Minibinder mutations against a RelE/ParE family toxin

The target is a type II toxin-antitoxin system RelE/ParE family toxin.

Target sequence: MLRELLRLPRPVVERIQQTVESLSLDPRPPGAKKLTAREGYRVRVGNYRILYLVEDKSKLVRIYRLGDRKDVYR

Starting binder sequence: ESWRERVRRFVAEARAETERRARERGGGSSLPAFLLPADPDALALELFAYIPGASSPDDRRLVRDVVRRYFRLLLEQ

A model of the two together, with the target as the first chain:
Amino acid sequence: MLRELLRLPRPVVERIQQTVESLSLDPRPPGAKKLTAREGYRVRVGNYRILYLVEDKSKLVRIYRLGDRKDVYR
Amino acid sequence: ESWRERVRRFVAEARAETERRARERGGGSSLPAFLLPADPDALALELFAYIPGASSPDDRRLVRDVVRRYFRLLLEQ
């Protein structure tokens, strides 16, 4: 995930950072969609997607995939 | 001080600040510790604590500041 983040244009990284801030306060915002073929949720940041898990008991958001919408579900 | 040391120190400071605010609230803290990777070479996985029902302006400022500083530090490498 960190290596993928470093490859993106800085404006995109800034938008991702703002999205992460929001997930840290509300892990299931209106724009989040629960995934059907895998565990967790996705949110959109322009053409990019953030895939993440929410562990309610431990109060954790775990971001496991970040990428372009064409590639992120692979 | 190296970049890796700055990252490790930042993560330790963020955790300590969360603990300090918990004590100021009378010891019954519901603020989770931030589980940011202290190893800047960590791959694929980020652990972030979320604050259920967090609405206080102070809690929101803490989360925002921690996340902003973490990303800024990562991009400095």

However plausible they seem, the structures and binding effects described here are computed, not measured.

The first candidate tries A44E, E46R, F48P and Y50V; predicted binding rises, and it becomes the parent sequence. Unlike the old alanine, Glu44 forms a salt bridge with target Arg62 and rests against target Tyr64. Pro48 and Val50 hydrogen-bond through their backbones to target Ser24, while Ala49 and Ile51 take over some of Tyr50's packing. The backbone bond to target Ile63 passes from position 46 to Leu45. A shifted strand pairing may therefore outweigh placing Arg46 beside the like charge of target Arg62.

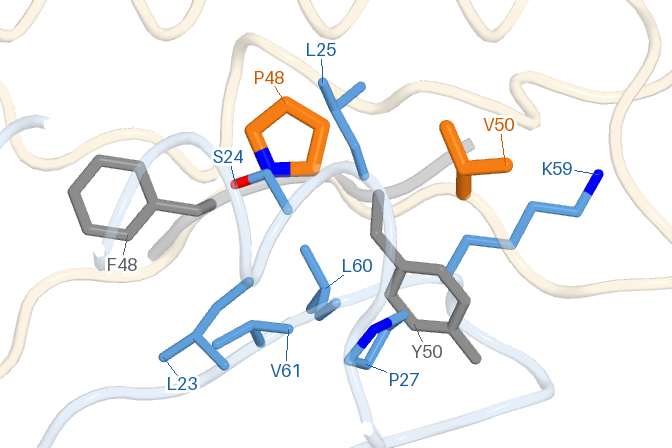
Y50V and F48P near target Ser24, Leu25 and Lys59, with old side chains gray, new ones orange and target residues blue. These views use one predicted model apiece and draw its polar contacts as dashes; only those that persist from model to model count as bonds in the text.

The E44I, L47W, R60A, V67Y mutant should bind far less avidly than the parent sequence, which stays. No reliable pose emerges. Losing Glu44's salt bridge and Arg60's hydrogen bond to the backbone of target Leu25 could contribute, as could the added aromatic bulk.

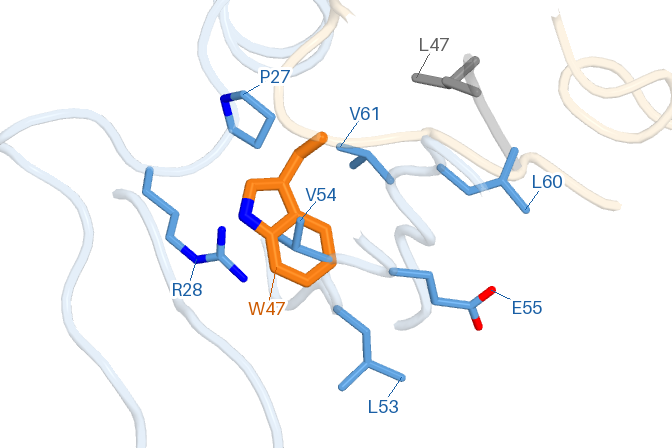
L47W laid onto the parent's pose, near target Pro27, Val54 and Val61.

In the R46H, V50A, A54L, L74F variant, modelled binding is weaker than in the parent sequence. His46 replaces a like-charge pairing with a hydrogen bond to target Arg62, and Phe74 reaches target Leu5 and Leu6. These gains may be outweighed as the binder's second helix loosens around target Ser24 and Leu25.

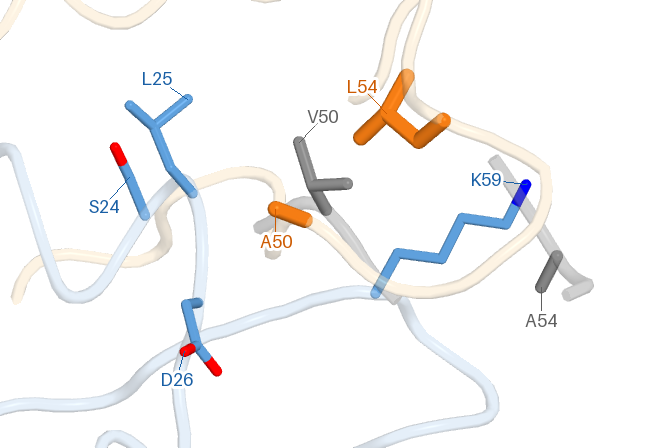
V50A and A54L near target Ser24, Leu25 and Lys59.

The next candidate tries L45D and S55E; predicted binding drops sharply. Leu45 lies against target Met1 and pairs with the backbone of target Ile63, whereas Asp45 does neither. The binder shifts, losing its salt bridges to target Arg3 and Arg62. Position 55 hardly meets the target either way, so charge at a hydrophobic strand position is the likelier cause.

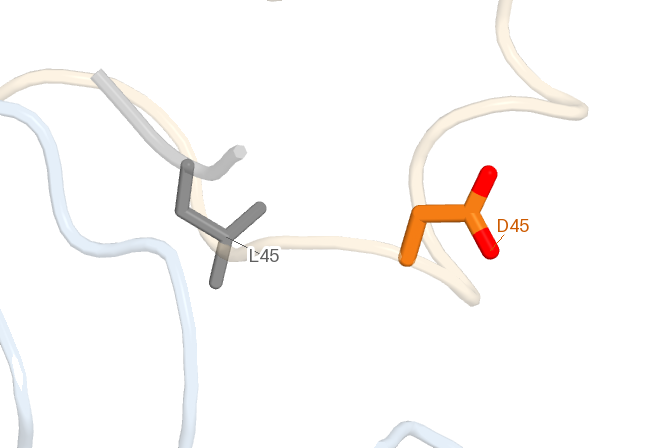
L45D, with the old binder laid onto the new pose.

The T18V, F34N mutant should bind far more avidly, and it becomes the parent sequence. Neither position holds a lasting target contact, before or after. Elsewhere, Glu44, Arg46 and Ala49 gain packing along the target strand from Leu60 to Arg62, while binder Leu35 loses it. An effect on the binder's own fold is possible, but the contacts do not explain so large a gain.

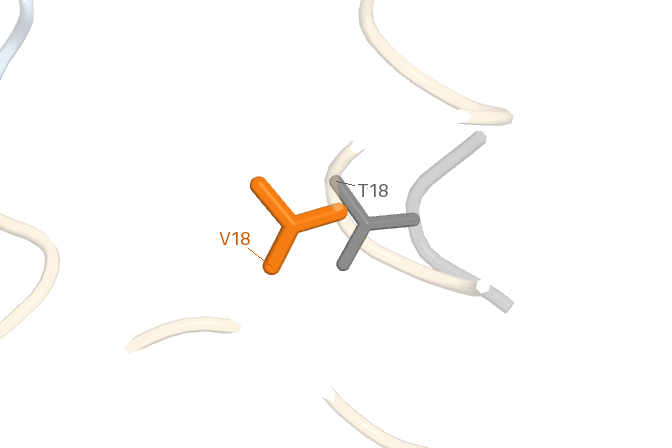
T18V, with no target residue close enough to draw.

In the E1M, G28R variant, predicted binding is weaker than in the parent sequence. Both loop positions lack steady target contacts with either side chain, so the interface offers no explanation.

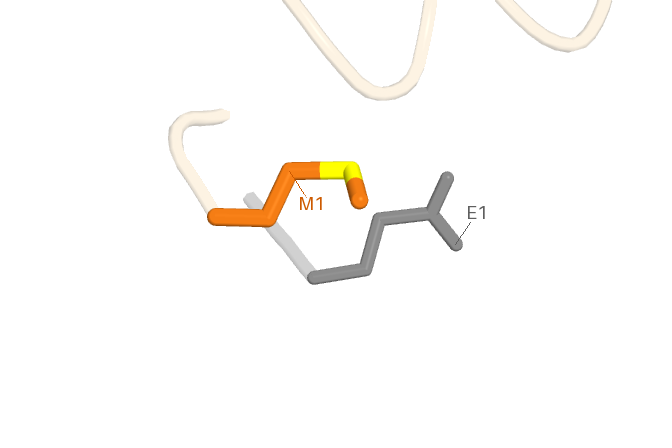
E1M, with no target residue close enough to draw.

Another candidate tries I51P and R60E; computed binding drops. Pro51 keeps Ile51's contact with target Lys59 but loses target Asp56. Glu60 only grazes target Leu25, probably because glutamate is shorter than arginine and cannot donate the hydrogen bond to that residue's backbone.

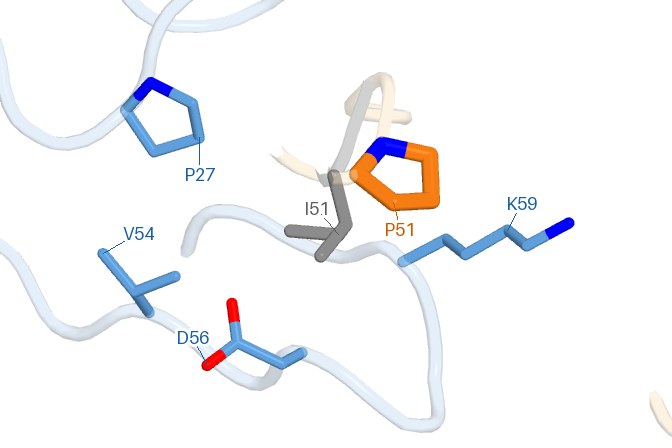
I51P near target Pro27, Asp56 and Lys59.

The L47V, R60E mutant should bind less avidly than the parent sequence. Val47 keeps leucine's backbone pairing and adds packing against target Val20 and Val61, although binder Ala49 loses its contact with the latter. Glu60 again gives up the hold on target Leu25, a plausible cost.

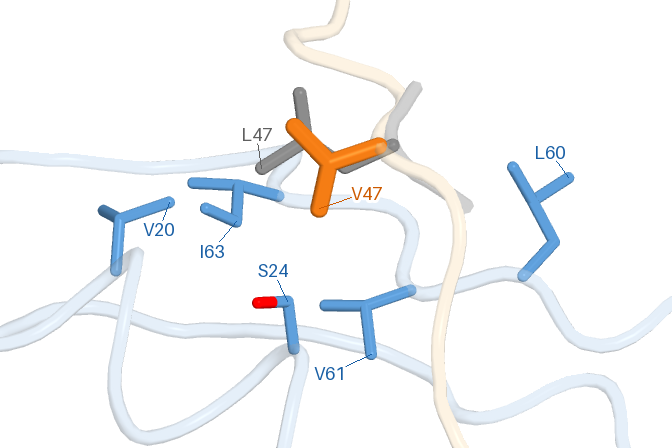
L47V near target Val20, Val61 and Ile63.

In the P37T, L47Q, R60M, Y70W variant, modelled binding is much weaker. The binder moves: Gln47 pairs with the target backbone at Lys59 instead of Val61, and bonds to target Met1 and Arg3 disappear. Met60 touches target Leu25 without arginine's hydrogen bond. Trp70's new contact with target Leu2 seems too little to offset the displaced strand.

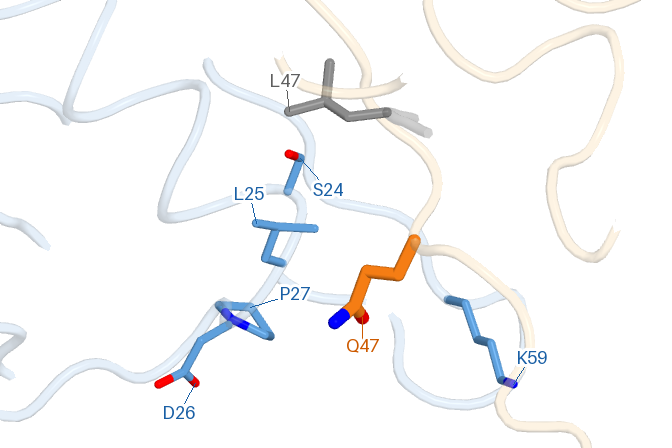
L47Q near target Pro27 and Lys59, with the old binder laid onto the new pose.

The next candidate tries L47V and Y70R; predicted binding falls steeply. Val47 again meets target Val20 and Val61, while Arg70 loses tyrosine's faint contact with target Leu2, and Pro40 loses its backbone bond to target Arg3. Tyr70 may support the binder's own structure, though the contacts cannot establish this.

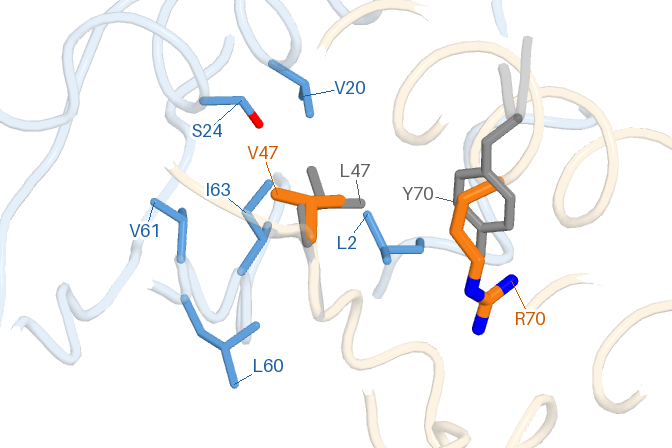
L47V and Y70R near target Leu2, Val20 and Val61.

The E1M, L47V mutant should bind less avidly than the parent sequence. Binder position 1 stays out of the interface. Val47 adds its usual packing, but Pro48 loses its bond to target Ser24 and Ala49 leaves target Val61. The branched valine may disturb its neighbours, although L47V is never tested alone.

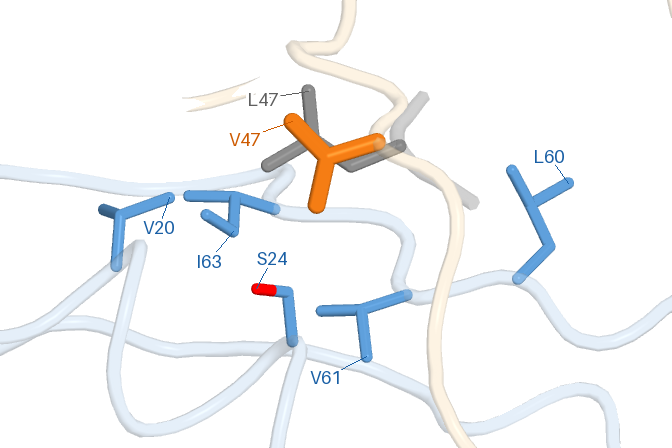
L47V near target Val20, Ser24 and Val61.

In the R4E, E44M, I51V, S55D variant, computed binding is much weaker. Glu4 removes a like charge near target Arg3, and Asp55 gains a salt bridge to target Lys59. However, neutral Met44 cannot keep the bridge to target Arg62, and the smaller Val51 loses target Asp56. The original contacts appear more valuable than their replacements.

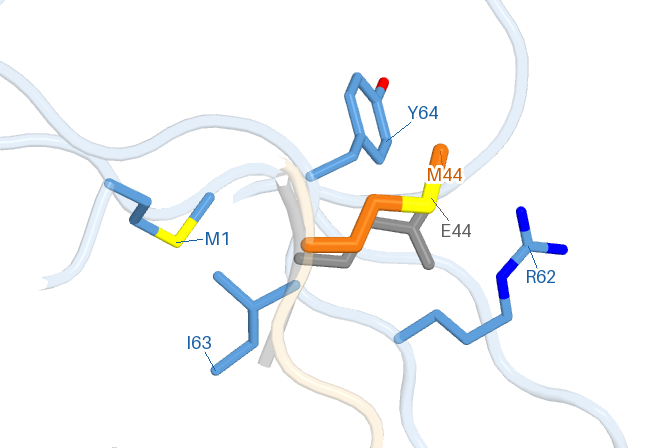
E44M near target Arg62 and Tyr64.

Another candidate tries E44D and I51L; predicted binding drops. Both residues keep their partners, including the salt bridge to target Arg62. Yet Ala49, Ala54 and Arg60 lose contacts with target Val61, Lys59 and Leu25, respectively, suggesting that side-chain length and branching help position the surrounding interface.

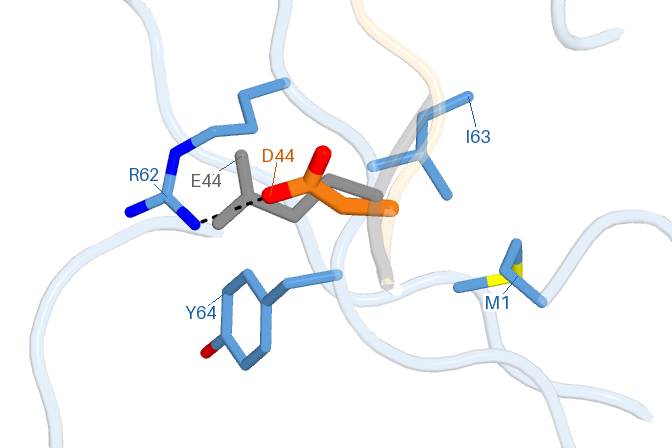
E44D near target Arg62 and Tyr64.

The S30A, L35F mutant should bind more avidly, and it becomes the parent sequence. Phe35 settles against target Leu60, which Leu35 only brushes, while position 30 makes no steady contact either way. The larger ring plausibly covers this hydrophobic side chain better, though the mutations are not tested separately.

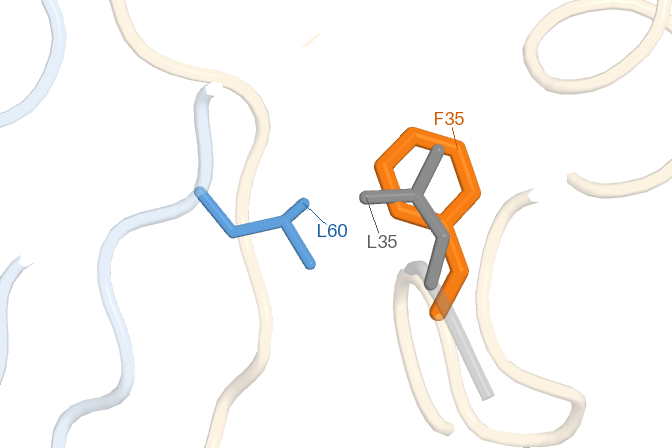
L35F beside target Leu60.

In the L45F, R68L, L74R, L75I variant, predicted binding is much weaker, and the binder cannot be placed reliably. R68L removes the charge that pairs with target Glu21, L74R puts charge where leucine meets target Leu2, and L45F adds bulk beside target Met1. Any of these could contribute.

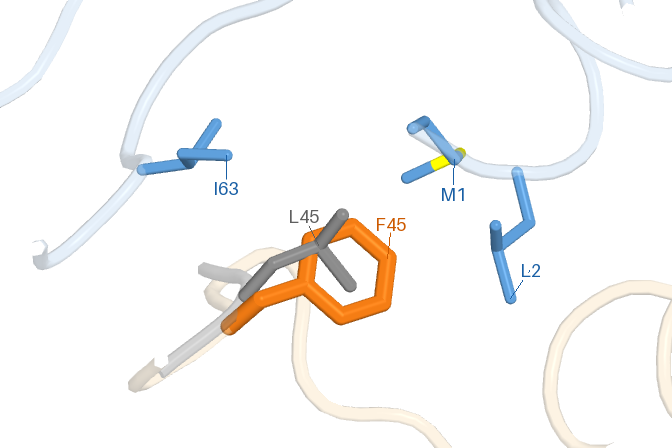
L45F near target Met1, Leu2 and Ile63.

The next candidate tries A38F, D41W, P48N and L75N; modelled binding drops sharply. The pose is too uncertain to assign new contacts. Possible costs include losing Asp41's salt bridge to target Arg3 and Leu75's nonpolar packing against target Arg10 and Val13.

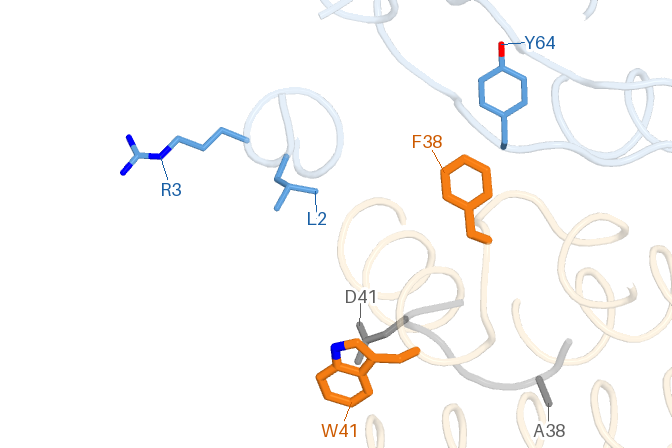
D41W and A38F near target Leu2, Arg3 and Tyr64.

The D39A, L43V, V50N, F71I mutant should bind far less avidly than the parent sequence. Asn50 and Ile71 retain the old contacts, and positions 39 and 43 remain marginal, so local contacts explain little. The effect may be indirect, since Phe35 leaves target Leu60 and Pro40 leaves target Arg3.

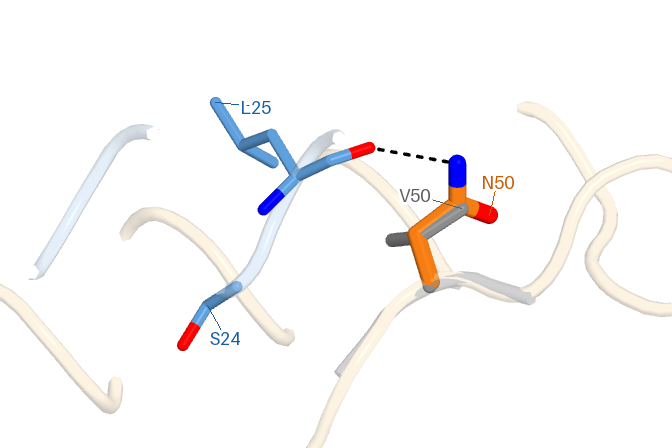
V50N near target Ser24 and Leu25.

In the P32D, A49M variant, predicted binding is much weaker than in the parent sequence. Met49 reaches beyond alanine to target Ser24, Pro27 and Val54, but target Leu60 loses the packing of both Pro32 and Phe35. Charge at position 32 or bulk at 49 may displace the loop that covers it.

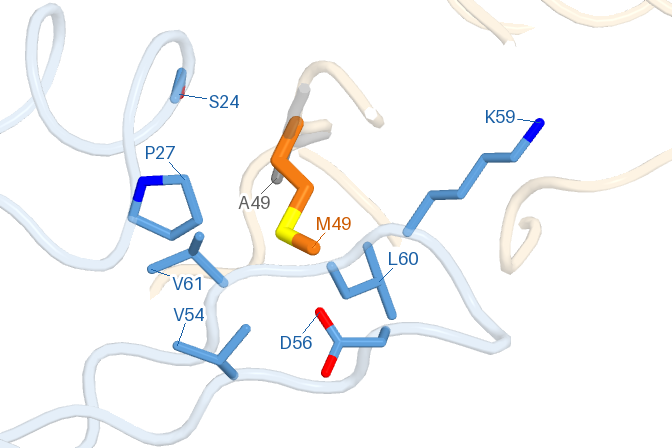
A49M near target Ser24, Pro27, Val54 and Leu60.

The best design overall is the S30A, L35F candidate, which also inherits T18V, F34N, A44E, E46R, F48P and Y50V. It is predicted to bind far better than the starting binder, with a confidently modelled interface.

Final sequence: ESWRERVRRFVAEARAEVERRARERGGGSALPANFLPADPDALELRLPAVIPGASSPDDRRLVRDVVRRYFRLLLEQ

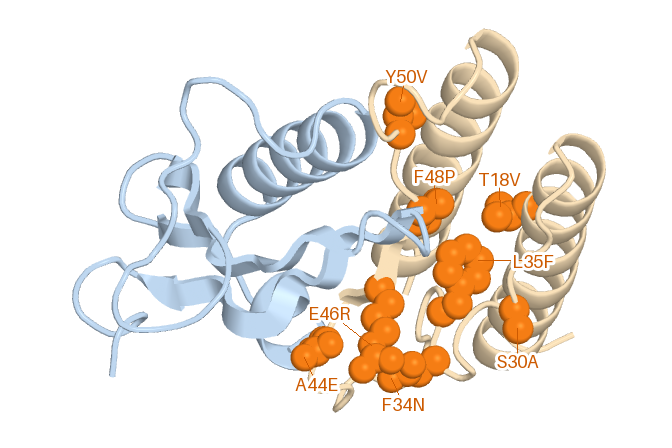
The final complex, with the target pale blue, the binder pale orange and side chains that differ from the start as orange spheres.

The predictions favor a binder whose Leu45, Leu47 and Ala49 pair with the target backbone from Lys59 to Ile63, followed by Pro48 and Val50 at target Ser24 and Ile51 at target Asp56 and Lys59. Acidic Asp41 and Glu44 suit target Arg3 and Arg62, while nonpolar Pro32 and Phe35 cover target Leu60. On the binder's second helix, Arg60 bonds to the backbone of target Leu25, Arg68 pairs with target Glu21, and Phe71, Leu74 and Leu75 supply hydrophobic packing. Away from the interface, Val18 and Asn34 are favored as a pair.

Because every candidate combines mutations, preferences at single positions remain inferences. With that caveat, the predictions favor avoiding charge at binder positions 32, 45, 70 and 74, bulk at 49, and replacement of Glu44, Leu47, Ile51 or Arg60, even where the new side chain makes more contacts of its own.